The target is a septal ring lytic transglycosylase of the RlpA family, from Aquirufa: MRILFFLFFSFSVCAQVQKGQASFYSNRLKGHRTSSGEKYNPAKFTAAHRKLPFNTWVEVYMPKTKKTTFVRIIDRGPHSRKRIIDVSRAAAKDLGLIPYGFSMVHIKPVTEKSRIDSLNAMESAEIYEFEPKSATSDSLSRNPQ

The starting binder is a nanobody (VHH) of 121 residues: QVQLQESGGGLVQAGGSLRLSCTTSGFTSNIYGMSWFRQAPGEEREFVGAIFVGHGVTDYADSVKGRFTISRDNAKNTFYLQMNSLKTEDTAVYYCARSLGVFPRTNAAVWGQGTQVTVSS

A model of the two together, with the target as the first chain:
Amino acid sequence: MRILFFLFFSFSVCAQVQKGQASFYSNRLKGHRTSSGEKYNPAKFTAAHRKLPFNTWVEVYMPKTKKTTFVRIIDRGPHSRKRIIDVSRAAAKDLGLIPYGFSMVHIKPVTEKSRIDSLNAMESAEIYEFEPKSATSDSLSRNPQ
Amino acid sequence: QVQLQESGGGLVQAGGSLRLSCTTSGFTSNIYGMSWFRQAPGEEREFVGAIFVGHGVTDYADSVKGRFTISRDNAKNTFYLQMNSLKTEDTAVYYCARSLGVFPRTNAAVWGQGTQVTVSS
Repeated sequence: MRILFFLFFSFSVCAQVQKGQASFYSNRLKGHRTSSGEKYNPAKFTAAHRKLPFNTWVEVYMPKTKKTTFVRIIDRGPHSRKRIIDVSRAAAKDLGLIPYGFSMVHIKPVTEKSRIDSLNAMESAEIYEFEPKSATSDSLSRNPQ
Repeated sequence: QVQLQESGGGLVQAGGSLRLSCTTSGFTSNIYGMSWFRQAPGEEREFVGAIFVGHGVTDYADSVKGRFTISRDNAKNTFYLQMNSLKTEDTAVYYCARSLGVFPRTNAAVWGQGTQVTVSS
């Protein structure tokens, strides 16, 4: 048997769940530029992580509430080693995290392309709802003249 | 207590169409979305599709994209699964589920009784 088969199997195991404490951004950080260059919007489903690539979608499960949400990594941190992720206010609300301030979570990167495409589509629709009606002329359509 | 009632299942020929309905009753506060799942004999329950109530965005399993459409009746607490170009592989019990979170694919918490769909060749 070739050593290469064991190496391929080992790479599959690298997508395992990370466990640790989560908290969420202060509302005072609205509009501040994150490490990715994207501005923090508390209504989007975004997060800070120390190492995961920017724009990685991450599944976040909170055992205390038994709720799952999804966040896109746009920022670096948290600096405290006790925490593994800081999520946006929208994500914290969806998890039921806000009353606790912080809680244990299990996180796992989303790797299936079809799920990533669906998450990106949902985010694009949410962005449209936050913008004025005229904002539809920016990214998806041009004013035809 | 929220209750879900599926209807519209039955026997249909391959290539045919069927529309399932899911009617909700009881307290409906904080509904973020509805999802459809299916289970064939001897298999695990499989995600079919979902609708995000606030935005109307839909999400589908690859196996049904382009053939199945989820919609909502704005005047009723009713959600539909329109199934077109049916295949024998679509034979299953179909369940609707209410989500208690923003992402209905992973937060299905309240389930209906299910409705049988049988696609004959």

The site combines a strand of the target, Lys67 to Phe70, with nearby Phe45 and Asp94 and a helix carrying Arg115, Ser118, Leu119 and Met122. The binder's CDR3 loop lies against the strand, and its Val102 and Phe103 both touch target Phe45. CDR2 meets the helix and the loop after it through binder His55, Val57 and Asp59. Numbering runs sequentially along each chain and follows no antibody scheme.

Every structure and every effect on binding described here is computed, not measured. Each mutant is built on the running best, initially the starting binder, and compared with it.

The first mutant carries Phe52→Lys in CDR2, where the binder's phenylalanine only grazes target Glu126. The change sharply decreases predicted affinity and is dropped. The mutant cannot be placed on the target with confidence, so it has no new contacts to read. A lysine near a glutamate looks attractive on paper, but the aromatic ring may support the shape of the binding loops in a way that a flexible, charged chain cannot.

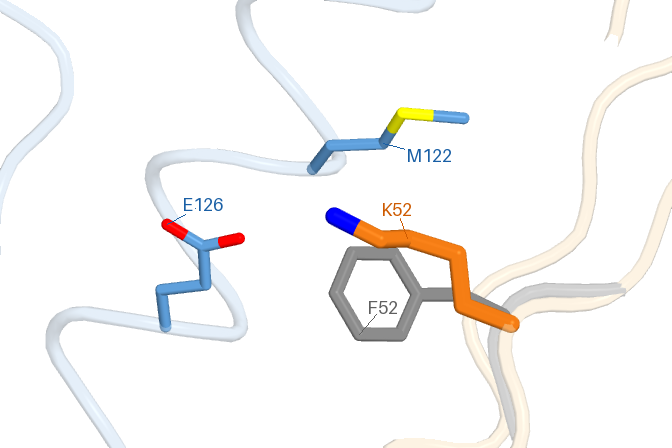
Phe52→Lys laid onto the earlier pose near target Met122 and Glu126, with the old side chain in gray, the new one in orange and target residues in blue. These views use one predicted model apiece and draw its polar contacts as dashes; the text counts only contacts that most of the models share.

Leu100→Asp alters a CDR3 residue that has a backbone hydrogen bond with target Lys67. This mutant behaves as an improved binder in the model and becomes the running best. The backbone bond survives, the pose shifts, and binder Phe52 comes to rest against target Ile127. A negative side chain plausibly suits the neighboring lysine better than leucine does, although the new packing may also contribute.

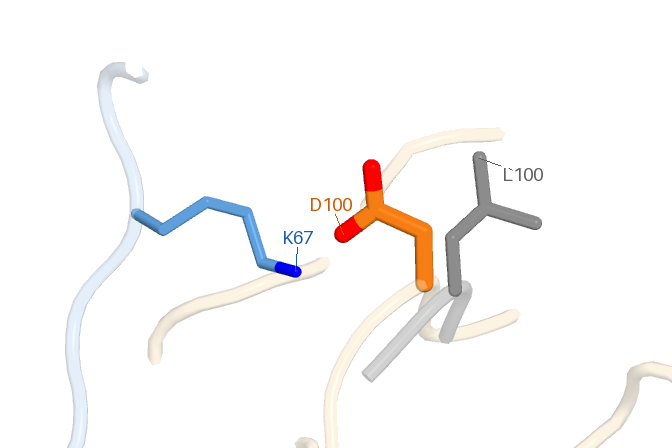
Leu100→Asp beside target Lys67, with the old binder laid onto the new pose.

Further along CDR3, Asn107→Ser replaces a residue that hydrogen-bonds to the backbone of target Thr68. With this substitution, binding is expected to be compromised, so asparagine stays. Serine finds no lasting contact, the pose moves, and binder Phe103 loses touch with target Thr69. Serine can form hydrogen bonds too, but it is probably too short to reach this one.

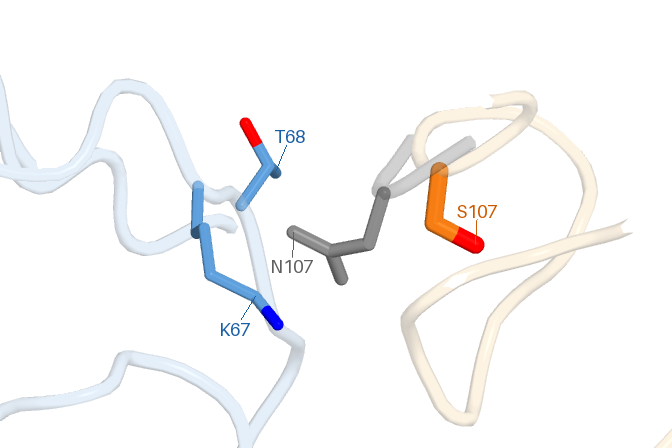
Asn107→Ser with target Lys67 and Thr68.

In CDR2, Asp59→Asn changes a residue that sits against target Ser118 and hydrogen-bonds to it. Predicted affinity falls steeply, and the substitution is set aside. No reliable bound arrangement emerges. Because the two side chains are almost the same size, the loss suggests that the charge of the carboxylate matters, or its ability to accept hydrogen bonds at both oxygens.

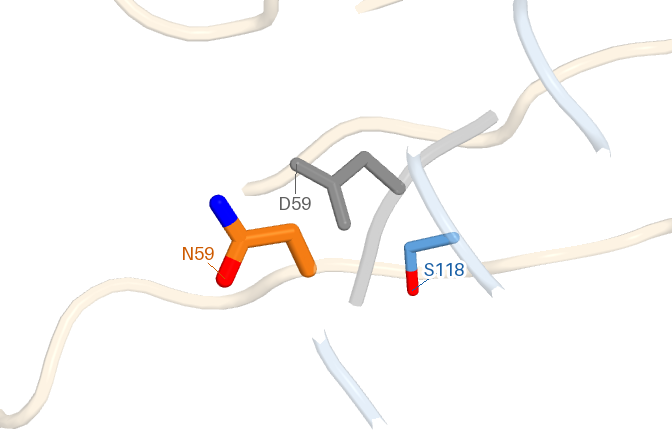
Asp59→Asn with target Ser118.

Phe103→Ser exchanges the CDR3 ring that nestles among target Phe45, Thr69, Phe70, Leu119 and Met122. The mutant is modelled as a severely compromised binder, and the running best stands. Its position on the target is uncertain. The phenylalanine bridges the strand and the helix across a largely nonpolar patch, which a small polar side chain would presumably leave unfilled.

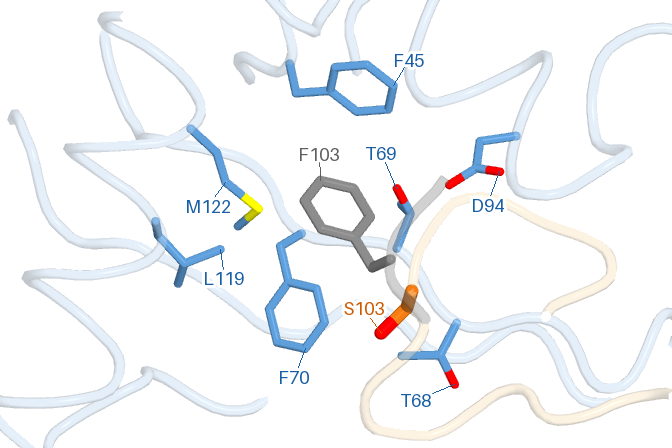
Phe103→Ser laid onto the earlier pose, among target Phe45, Thr69, Phe70, Leu119 and Met122.

One position earlier comes Val102→Leu. The binder's valine leans on target Phe45 and Asp94 and has a backbone hydrogen bond with the latter. Binding would be far weaker with leucine, according to the prediction, so valine is retained. The model settles on no convincing complex. Both residues are hydrophobic, which points to shape: leucine is longer and branches farther from the backbone, so it may crowd the site and disturb the hydrogen bond.

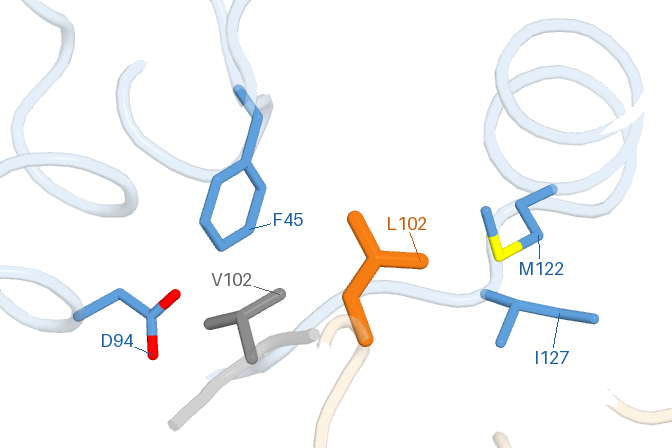
Val102→Leu with target Phe45, Asp94, Met122 and Ile127.

The next mutant pairs Ile31→Tyr in CDR1 with Val53→Ala in CDR2. The isoleucine brushes target Phe130 and Pro132, and the valine just reaches Phe130. Together the changes increase predicted affinity, and both enter the running best. In a shifted pose, binder Tyr31 lies against target Glu131 and Arg142, while Ala53 skims target Ile127. Tyrosine may offer these long polar side chains a broader surface, and alanine may leave room for the shift, but neither substitution can be credited alone.

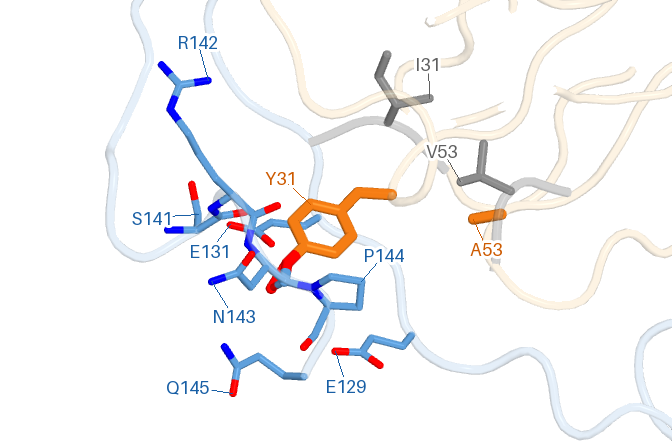
Ile31→Tyr and Val53→Ala near target Glu129, Glu131 and Arg142, with the old binder laid onto the new pose.

Ala53→Trp then changes the new alanine, with its light touch on target Ile127. This mutant behaves as a weaker binder in the prediction, and Ala53 is kept. Tryptophan does reach target Lys133, but the pose changes and binder Val57 comes away from target Ala121. The bulky ring seems to gain its contact at the expense of the fit along the helix.

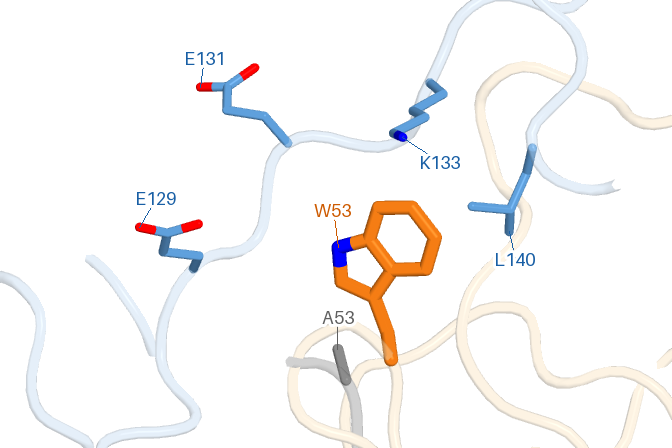
Ala53→Trp with target Glu129, Glu131, Lys133 and Leu140.

Back in CDR3, Gly101→Leu adds a side chain where glycine makes only glancing contact with target Lys67, Asp94 and Phe130. Binding is expected to suffer badly, so glycine remains. The mutant has no trustworthy placement. There may be no room for leucine here, or the loop may need a backbone conformation that glycine adopts more easily than other residues.

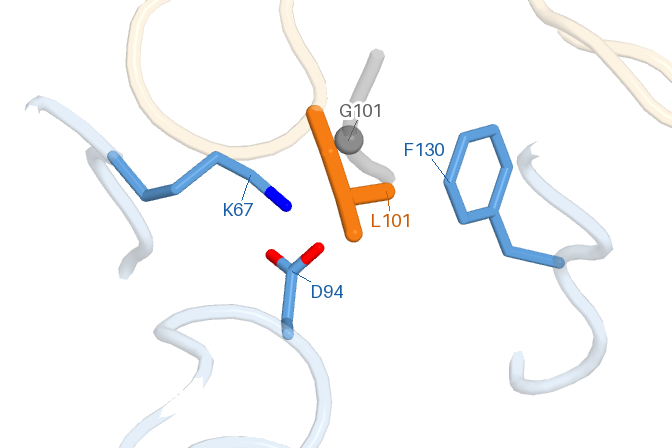
Gly101→Leu laid onto the earlier pose, near target Lys67, Asp94 and Phe130.

Thr28→Arg affects a CDR1 residue that has no persistent contact with the target. The change raises computed affinity and is carried forward. Arginine has no persistent partner either, so the contacts do not explain the gain.

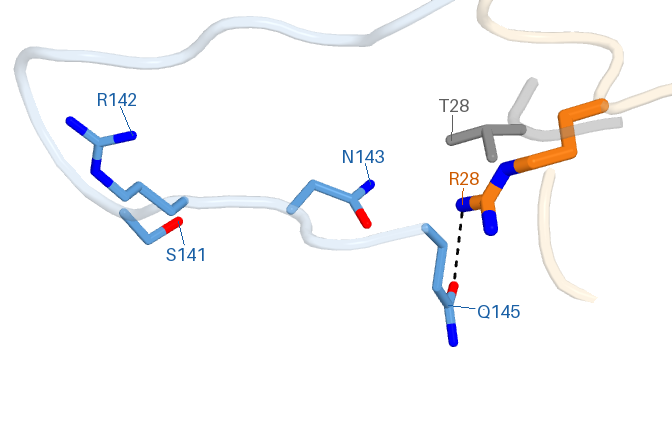
Thr28→Arg with target Ser141, Arg142, Asn143 and Gln145.

Val57→Ala shortens a CDR2 side chain that rests on target Ala121, Met122 and Ile127. The mutant comes out as a poorer predicted binder and is not adopted. Alanine only grazes Ala121 and Met122, and a new contact between binder Tyr31 and target Lys133 evidently does not compensate. Valine's two methyl groups probably supply the reach needed to cover this nonpolar face of the helix.

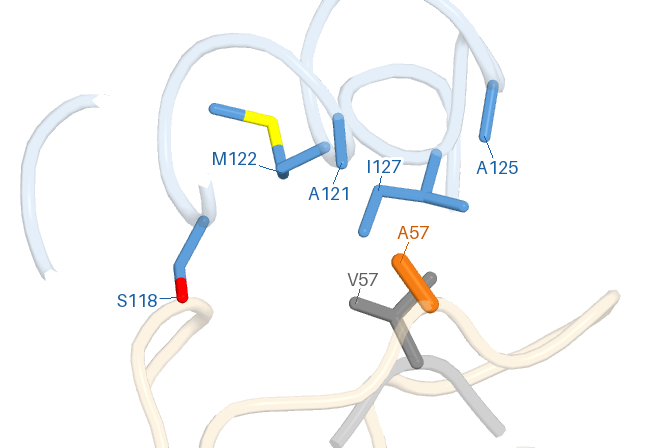
Val57→Ala with target Ala121, Met122, Ala125 and Ile127.

Tyr31→His and Phe103→Leu arrive together. In the running best, binder Tyr31 now lightly touches target Phe130, Pro132 and Ser134, while Phe103 sits among target Phe45, Thr69, Phe70, Leu119 and Met122. With both substitutions, modelled binding would be greatly compromised, and neither is kept. No dependable pose is found. The earlier serine mutant makes position 103 the likelier cause, since leucine is greasy but lacks the ring's broad face. A contribution from His31 cannot be excluded, however.

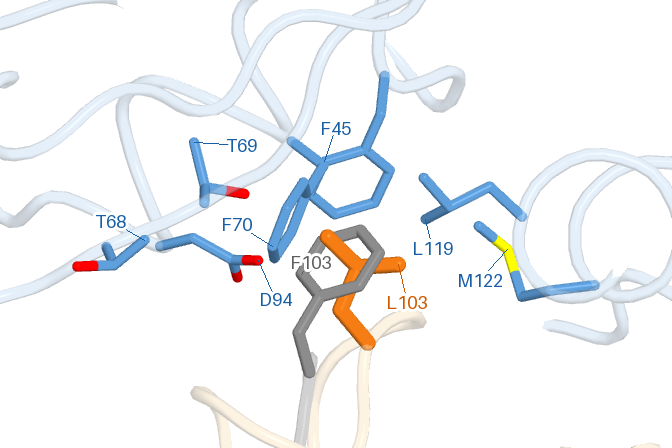
Phe103→Leu among target Phe45, Thr69, Phe70, Leu119 and Met122.

His55→Met replaces a CDR2 residue that lies against target Ala125. The change lowers predicted affinity, so histidine stays. Methionine makes only marginal contact with the same alanine. The compact ring may sit more snugly at the end of the helix than a flexible chain does, even a more hydrophobic one.

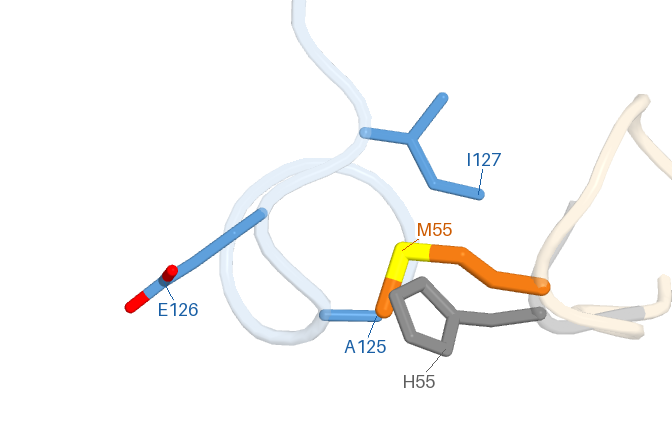
His55→Met with target Ala125, Glu126 and Ile127.

Another double mutant combines Phe52→Arg with Gly101→Ala. Binder Phe52 by now presses against target Met122 and Ile127, and Gly101 skirts target Lys67 and Asp94. The pair behaves as a much poorer binder in the model, leaving the running best unchanged. The complex is too uncertain to yield contacts. Either substitution could be responsible, since arginine brings a charge to nonpolar neighbors and alanine adds a side chain where leucine was poorly tolerated.

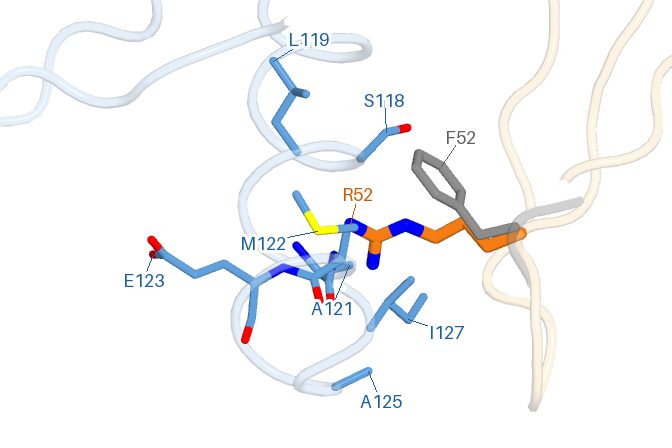
Phe52→Arg laid onto the earlier pose, near target residues including Met122 and Ile127.

Val57→Thr and Asp59→His both fall in CDR2. The valine covers target Ala121, Met122 and Ile127, and the aspartate touches and hydrogen-bonds to target Ser118. Binding is expected to be far weaker with this pair, and both are discarded. Of the valine's partners, threonine keeps only Ile127, while histidine still touches Ser118 but without the hydrogen bond. Nonpolar packing and a polar anchor on the helix thus appear to weaken together, and their shares of the loss cannot be separated.

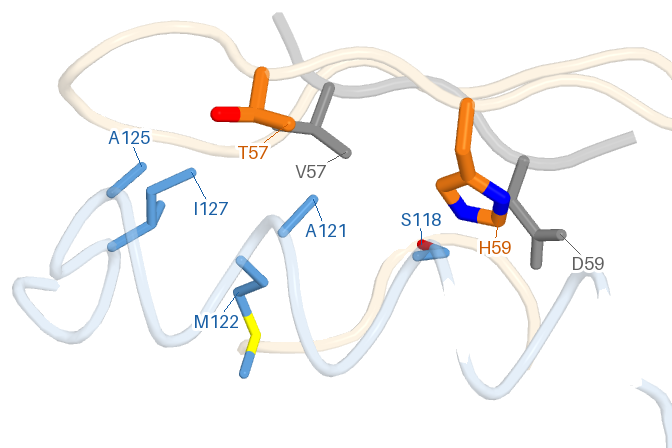
Val57→Thr and Asp59→His with target Ser118, Ala121, Met122 and Ile127.

Phe52→Tyr adds a hydroxyl to the CDR2 ring that contacts target Met122 and Ile127. The change increases predicted affinity, and this mutant becomes the running best. Tyrosine stays against Met122, though neither it nor binder Val57 now rests on Ile127. Keeping the aromatic ring may be what separates this mutant from those with lysine or arginine here. No new hydrogen bond to the target appears at this position, so the advantage over phenylalanine remains unexplained.

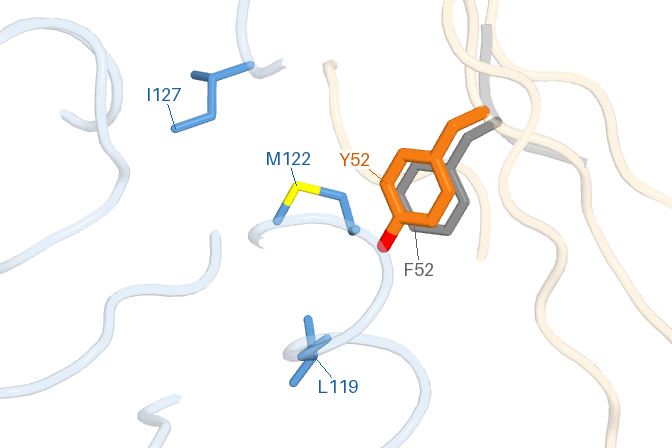
Phe52→Tyr with target Leu119, Met122 and Ile127.

That mutant is the best design overall: QVQLQESGGGLVQAGGSLRLSCTTSGFRSNYYGMSWFRQAPGEEREFVGAIYAGHGVTDYADSVKGRFTISRDNAKNTFYLQMNSLKTEDTAVYYCARSDGVFPRTNAAVWGQGTQVTVSS

It carries Thr28→Arg, Ile31→Tyr, Phe52→Tyr, Val53→Ala and Leu100→Asp. It is predicted to bind far better than the starting nanobody, and its interface is modelled with confidence.

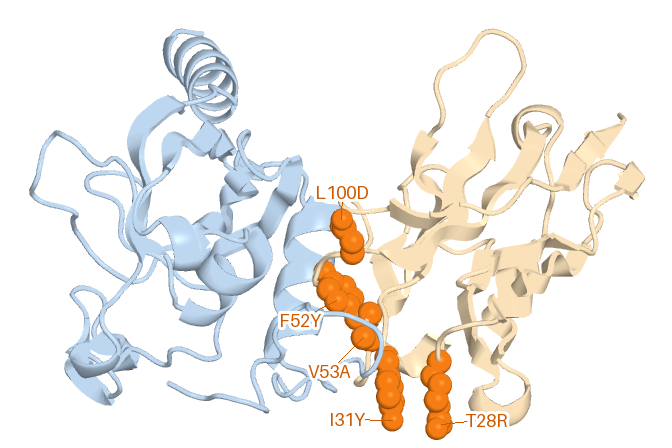
The whole final complex, with the target in pale blue, the binder in pale orange and the side chains that differ from the start as orange spheres.

Against this target, the predictions favor a binder that preserves the core of CDR3. That means a large aromatic ring at 103 for the patch around target Phe45, Phe70, Leu119 and Met122, a compact valine at 102, glycine at 101, and an asparagine at 107 that reaches the backbone of target Thr68. Along the target helix, they favor aspartate at binder position 59 to bond with Ser118, valine at 57 to cover Ala121 and Met122, histidine at 55, and an aromatic residue at 52, with tyrosine the best of those tried.

The predicted gains lie around that core: aspartate at binder position 100 beside target Lys67, tyrosine at 31 together with alanine at 53, and arginine at 28 for reasons that are unclear. The predictions disfavor added bulk at 53, 101 or 102, smaller side chains at 57, 103 or 107, a positive charge at 52, and loss of the carboxylate at 59.